The surface that the binder covered on its target, a roadblock/LC7 domain-containing protein from Hydrogenophaga, consisted mainly of one face of a helix and a neighboring loop. Along the helix, small alanines and serines gave way to aliphatic side chains and then to a glutamate. The loop presented an aspartate, a glycine and a phenylalanine in a row.

Target sequence: MNPSDLFSAAFLRQAAQELQAMIDAAVGIRSAVLATVDGFAVASAQTDGSDSARMAALASSIASIGSVATQEAGLGRCASVTLNTDQGFAVVRQLRRDGHDLVMIGISDGQALLAQVMYQANQFARRLESA

Starting sequence of the 83-residue minibinder: MSFESAEEFKEELKRFIKEFAKKLKGEHREQFEENAEVQKEVFFAAYKAFSENGLNNPRLKEKLLDEFEENIRRFFDRIKREQ

A model of the two together, with the target as the first chain:
């Protein structure tokens, strides 16, 4: 089953457009993928094929790990996970649209500002959730 | 306990992957294995990090194994419907 079986063509176009808008709005975001929580790529920007499939699997697994950690710490629901590295950032942001649980992962380089990447990831989620 | 436990955890992840993958063929098997291998590396790294920081307990290990199996099972089920 592919994304077009679960989501409308209009949603898939909106998701791709919003991913690209996020990349365009912040310096240093190199690529992004929206996926189902089980790891299927739904939409992508500045990545394709097996790279987007790999990013979708990363998003799914990182979100799962974050949820385990926050539950163990008594912090409730995990909304996002940020990996801060010497080469850049990975931000994983969970969102819900039309009864579907989704996860976005964005990859930035070292030129990006963490606060800006986090802000843009939150704006992306709000825009998709509000439709 | 933590070193041998980490290797044991990794082997359990591999076992889950093998159990699902043998039910798939061709491109579907490759697609599943590619996804599952990425998830395995993330879960293994997380388990090692938790263990090294004092969060090495049987409940956490079982919870991570359950989450991993559920994730790859849902992915398998999606692929299977395409087959």
């Amino acid at each position: 089953m592919n994304p077009s079986d679960l989501f409308s063509a209009a949603f898939l176009r909106q998701a791709a457009q919003e991913l690209q808008a996020m990349i365009d709005a912040a310096v240093g975001i190199r690529s992004a993928v929206l996926a189902t929580v089980d790891g299927f790529a739904v939409a992508s920007a500045q990545t394709d094929g097996s790279d987007s499939a790999r990013m979708a699997a990363l998003a799914s697994s990182i979100a799962s790990i974050g949820s385990v950690a926050t539950q163990e710490a008594g912090l409730g629901r995990c909304a996002s996970v940020t990996l801060n590295t010497d080469q850049g950032f990975a931000v994983v942001r969970q969102l819900r649209r039309d009864g579907h649980d989704l996860v976005m992962i964005g990859i930035s380089d070292g030129q990006a500002l963490l606060a800006q990447v986090m802000y843009q990831a939150n704006q992306f989620a709000r825009r998709l959730e509000s439709a | 306990m933590s070193f041998e436990s980490a290797e044991e955890f990794k082997e359990e992840l591999k076992r889950f992957i093998k159990e699902f993958a043998k039910k798939l063929k061709g491109e579907h098997r490759e697609q599943f294995e590619e996804n599952a291998e990425v998830q395995k590396e993330v879960f293994f790294a997380a388990y090692k990090a938790f263990s090294e920081n004092g969060l090495n307990n049987p409940r956490l290990k079982e919870k991570l194994l359950d989450e991993f199996e559920e994730n790859i099972r849902r992915f398998f089920d999606r692929i299977k419907r395409e087959q």

All structures and changes in binding described here were computed, and none was measured in a laboratory.

In the starting model, the binder's second helix laid V38, Q39, V42, F43 and A46 along the target helix between R54 and I65. Its third helix ran from target E72 and V68 to the loop at target D38, G39 and F40, and ended beside the target's N-terminus. Each candidate was made from the best design so far, called the reference, and its edits were kept only if predicted binding improved.

Following R59P, R74I, R78P and E82L, the first candidate showed severely impaired binding in the prediction. All four edits lay in the third helix. Binder R59 and R78 had formed salt bridges with target E72 and D38, respectively, binder R74 had rested against target D38, and binder E82 had hydrogen-bonded to the backbone of target M1 and N2. The candidate could not be placed reliably on the target. Lost charge pairs and two helix-disrupting prolines were plausible causes, though their shares could not be separated.

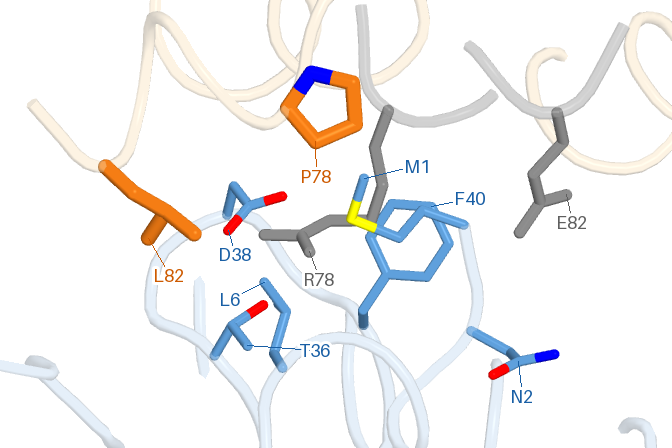
R78P and E82L overlaid on the reference pose near target M1, N2, D38 and F40, with old side chains in gray, new ones in orange and target residues in blue. Only one of the repeated predictions is pictured each time, with dashes for its possible hydrogen bonds; the text counts only contacts that most of the models share.

Together, Q31Y, N35S, Q39Y and E82Y weakened predicted binding. In the binder's second helix, Y39 spread over target A57, S60 and S61 and hydrogen-bonded to S60 and the D38 backbone, while binder Y31 reached target M1. However, the shorter serine at binder position 35 lost the hydrogen bond to the backbone of target G39, and binder Y82 lost those to the target's N-terminus. The added aromatic contacts apparently did not repay the costs of the combination.

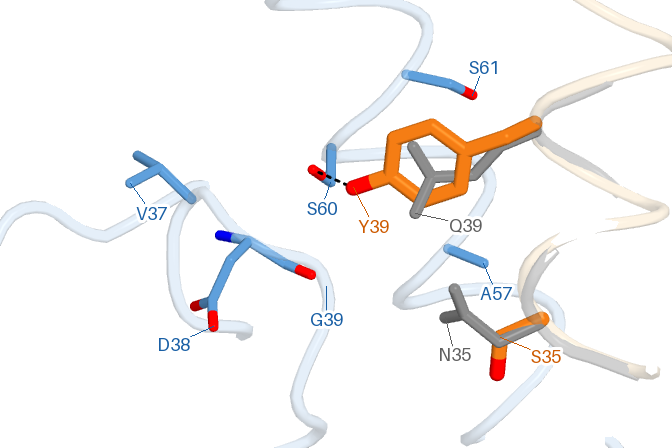
Q39Y and N35S beside target D38, G39, A57, S60 and S61.

For the single edit F75L, the computed effect was strongly unfavorable. The phenylalanine, on the binder's third helix, had lain against target G39 and F40, and with leucine no dependable arrangement of the complex emerged. Glycine leaves the backbone exposed, and a flat ring probably covered that patch and the adjacent aromatic residue better than a branched side chain could.

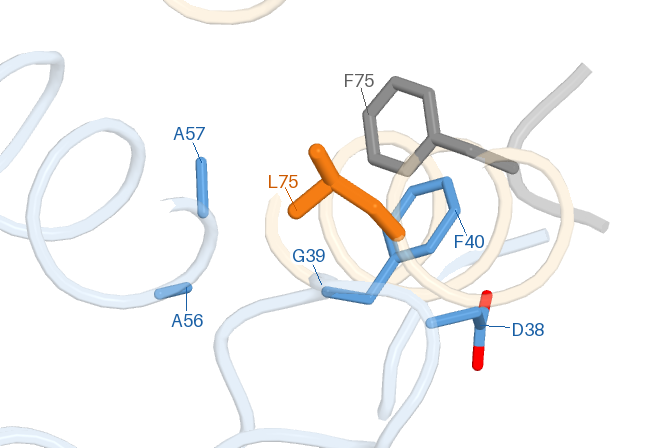
F75L overlaid on the reference pose near target D38, G39 and F40.

According to the model, L60V likely enhanced binding. Valine at this third-helix position leaned on target E72 as leucine had, and the differences appeared elsewhere. Binder F50 came against target I65 and A69, and binder Q39 gained a hydrogen bond to the backbone of target D38, although binder E82 gave up its bonds to the target's N-terminus. The smaller side chain may have let the helices settle more snugly. This candidate became the reference.

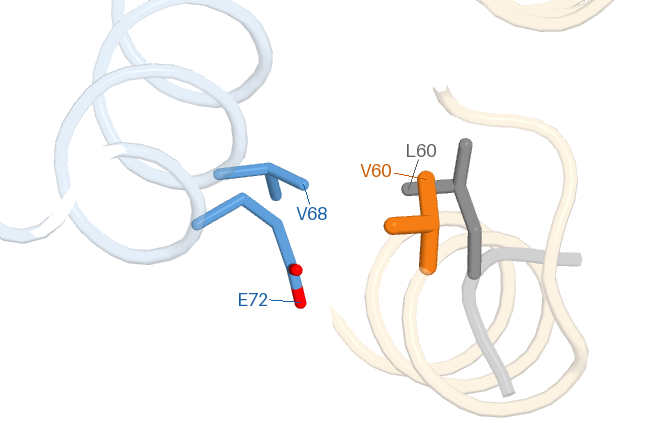
L60V beside target V68 and E72.

L64S was expected to weaken the complex greatly. The leucine, one turn farther along the binder's third helix, had met target V68, whereas the serine candidate had no well-defined position on the target. A short, polar side chain was presumably a poor partner for the valine's methyl groups.

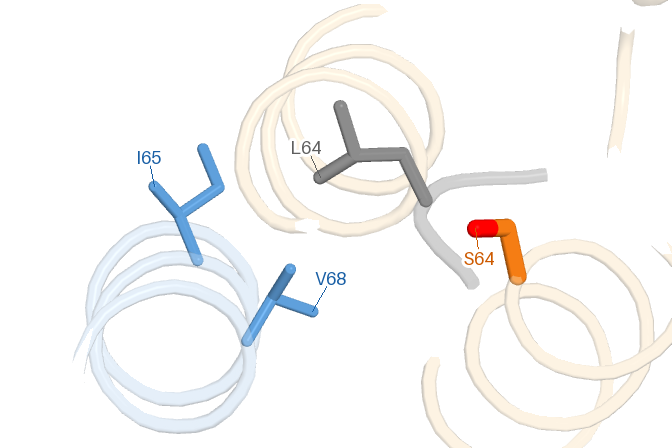
L64S overlaid on the reference pose near target I65 and V68.

After K63V, the modelled complex showed impaired binding. In the reference, this third-helix lysine had both touched target V68 and paired with target E72. Valine preserved the nonpolar contact but could not form the salt bridge, which suggested that the charged tip mattered. A restored hydrogen bond between binder E82 and the backbone of target M1 did not make up the difference.

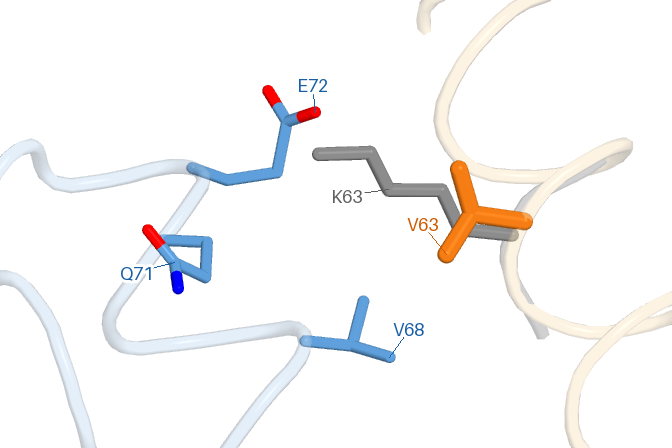
K63V beside target V68, Q71 and E72.

The combination of N35P, V60E, E67K and N71D sharply weakened predicted binding. Binder V60 had adjoined target E72, and binder N71 had hydrogen-bonded to target S60 and S64, while binder N35 and E67 had only grazed the surface. No trustworthy placement remained from which to read new contacts. A proline in the second helix, a carboxylate facing target E72 and the loss of the asparagine's hydrogen-bond donor were all possible liabilities, but none was tested alone.

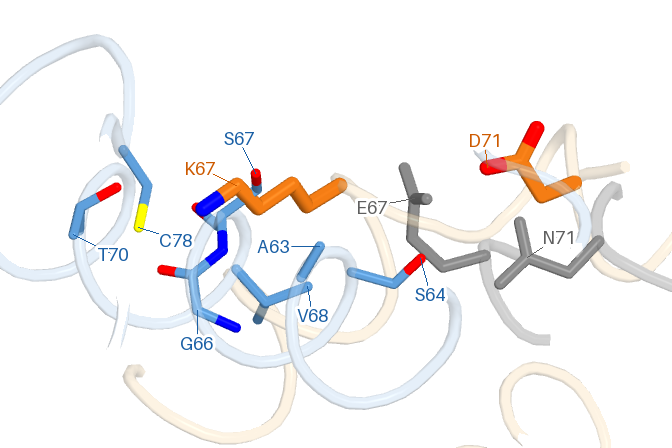
N71D and E67K overlaid on the reference pose near target S64, S67 and V68.

The predicted effect of F75I was highly unfavorable. As with leucine, removing the binder's ring from target G39 and F40 left the docking uncertain. Two aliphatic replacements had now fared alike, so hydrophobicity alone seemed insufficient here, and the size or flatness of phenylalanine was the likelier requirement.

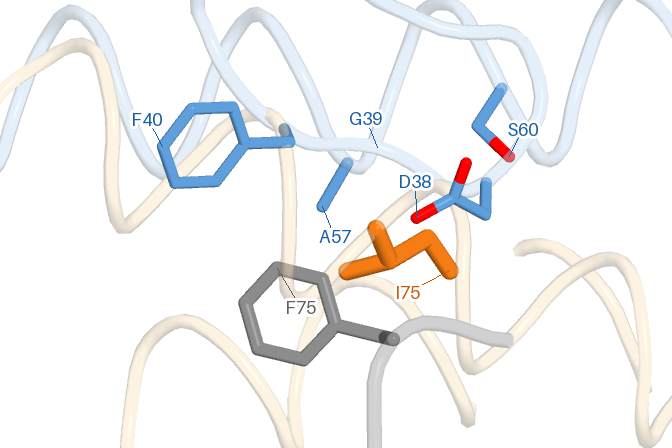
F75I overlaid on the reference pose near target D38, G39, F40 and A57.

The model indicated that V38T likely enhanced binding. Threonine has nearly the shape of valine, and it kept the second helix's contacts with target A57 and L58. Next door, binder Q39 gained a hydrogen bond to target S60, while binder F50 drew away from target A69. The new hydroxyl had no evident hydrogen-bond partner on the target, so the residue's own contacts did not explain the gain. V38T joined L60V in the reference.

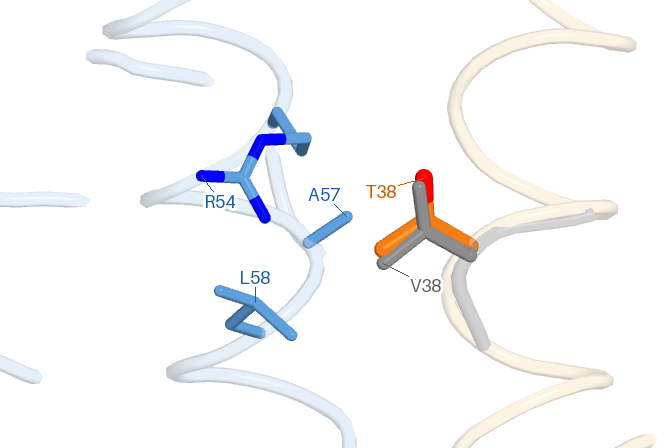
V38T beside target R54, A57 and L58.

R78E was expected to leave the complex much weaker. Near the end of the binder's third helix, the arginine had lain against target M1, T36, D38 and F40 and formed a salt bridge with D38. The glutamate candidate found no reliable binding geometry. Reversing the charge probably turned attraction into repulsion, and the shorter side chain would also have covered less of the loop.

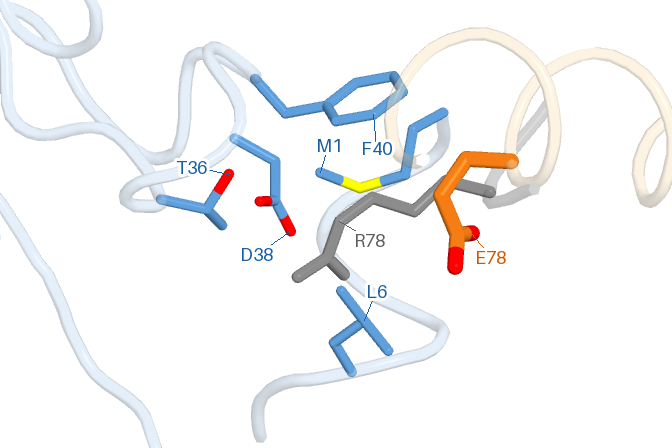
R78E near target M1, T36, D38 and F40.

Following R15K, F20L, A46G and R74M, the complex showed improved binding in the prediction. Binder positions 15 and 20, in the first helix, had no persistent contact with the target before or after. In the third helix, methionine rested against target D38 as arginine had. In the second, glycine only brushed target I65, which alanine had met more fully, but binder V42 gained contact with target I62, and binder F50 with target V68 and A69. Removing a methyl group may have let that helix approach more closely, although no single edit could be credited. All four were carried into the reference.

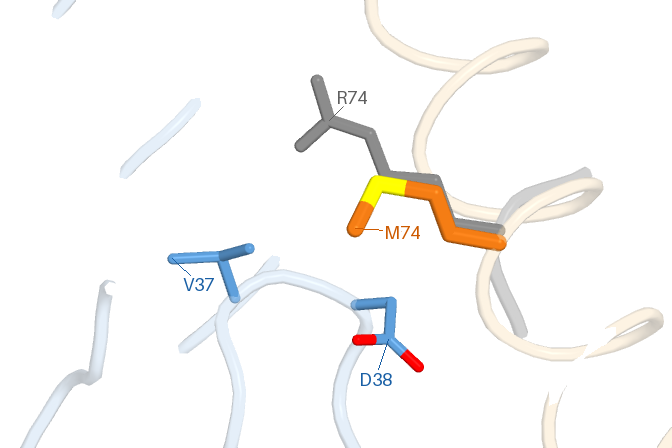
R74M beside target V37 and D38.

L64A greatly weakened modelled binding. Without the binder's leucine against target V68, the complex again could not be positioned with confidence. Alanine is nonpolar and favors helices, so serine's polarity was unlikely to be the whole explanation for the earlier result. Both replacements pointed to a need for hydrophobic bulk.

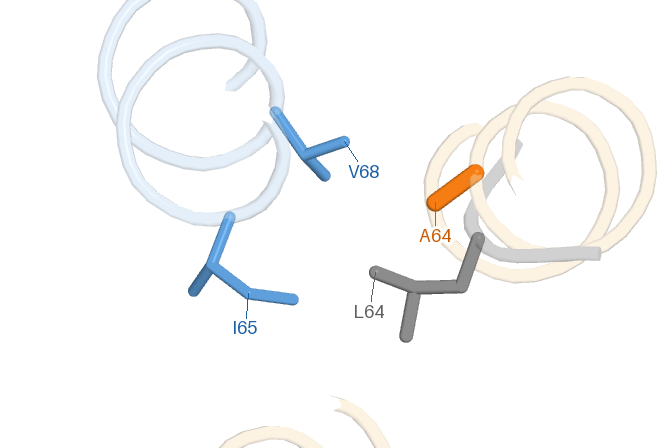
L64A overlaid on the reference pose near target I65 and V68.

For R73D, the computed effect was roughly neutral. Neither residue at this third-helix position engaged the target in any lasting way, which probably explained why a charge reversal was tolerated here but not at binder position 78. The edit was not kept.

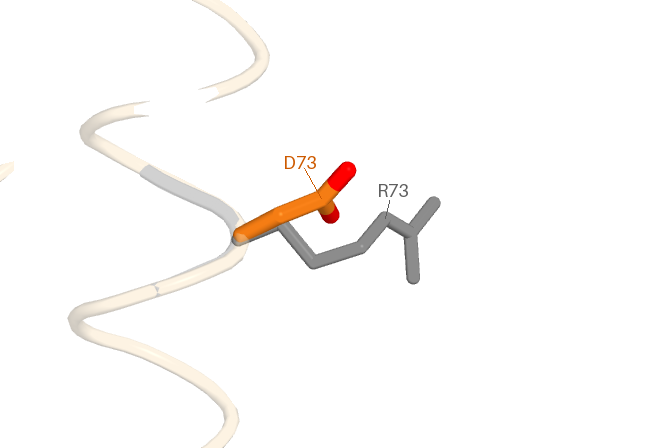
R73D on the binder, with no target residue near enough to be drawn.

Judging from the model, Q31E likely diminished binding by a wide margin. The glutamine, in the binder's second helix, had only skimmed target F40, yet the glutamate candidate could not be docked convincingly. So slight a contact did not account for the result. Repulsion from target D38 in the same loop was one possibility.

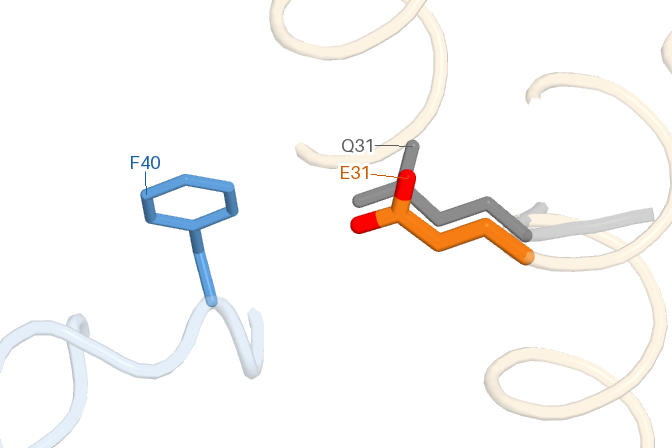
Q31E near target F40.

E8G was expected to weaken the complex severely. This first-helix position made no regular contact with the target in either form, but binder Q39 and F43 lost their packing against target S61, and binder V42 against target I62. Binder N71 gained a contact with target D38. Glycine may have destabilized the first helix and thereby disturbed the seating of the second.

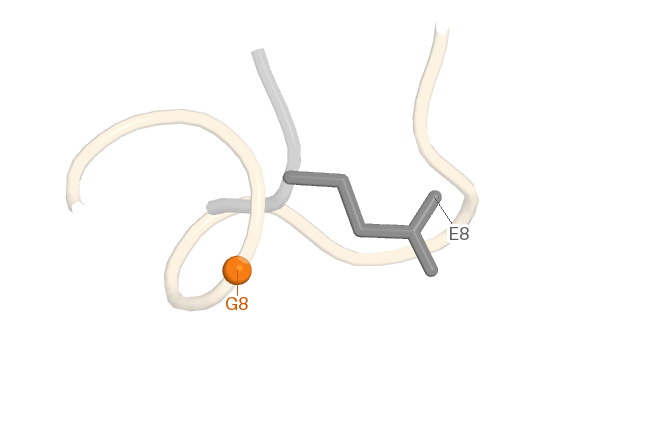
E8G with the old binder overlaid on the new pose and no target residue near enough to be drawn.

After N53A, the complex showed essentially unchanged binding in the prediction. Neither asparagine nor alanine at this second-helix position made a consistent contact with the target, so there was apparently little to gain or lose. The reference stayed as it was.

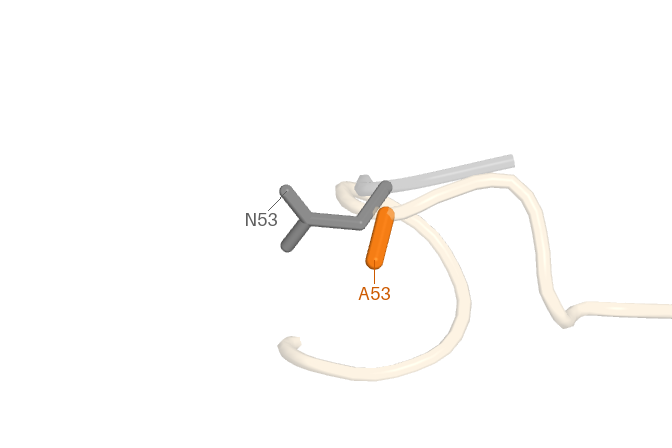
N53A on the binder, with no target residue close enough to appear.

The best design overall carried R15K, F20L, V38T, A46G, L60V and R74M. Its interface was modelled with confidence, and its predicted binding was far better than that of the starting design.

Final sequence: MSFESAEEFKEELKKFIKELAKKLKGEHREQFEENAETQKEVFFAGYKAFSENGLNNPRVKEKLLDEFEENIRMFFDRIKREQ

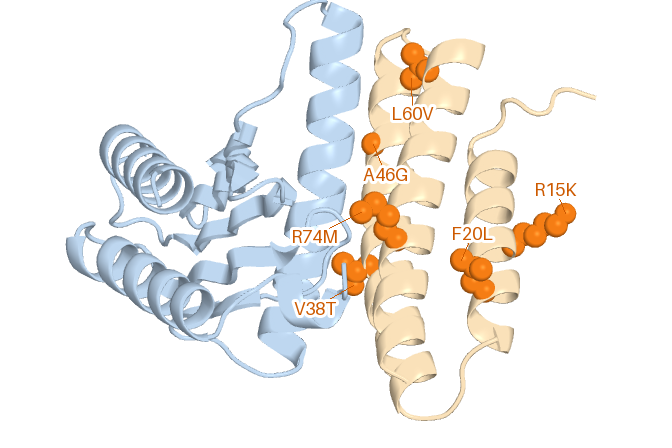
The whole final complex, with the target in pale blue, the binder in pale orange and side chains that differ from the start as orange spheres.

Taken together, the predictions favored a binder with nonpolar contacts in the middle and positive charges at both ends. On the third helix, they favored an aromatic ring at position 75 over target G39 and F40, a bulky hydrophobic residue at 64 against target V68, arginine at 78 for target D38, and lysine at 63 for target E72. Binder V42, F43 and F50 covered the target helix, binder N35, Q39, E67 and N71 hydrogen-bonded to the target's loop backbone and serines, and binder R59 also paired with target E72, although none of these was edited alone.

The predicted gains came from modest changes around these anchors, notably valine at binder position 60 and threonine at 38. The predictions disfavored shrinking binder residue 64, making 75 aliphatic, removing the charge at 63, placing glutamate at 31 or 78, and putting glycine at 8, even though it lay away from the interface. Helical prolines also appeared unfavorable, but were seen only in combination with other edits.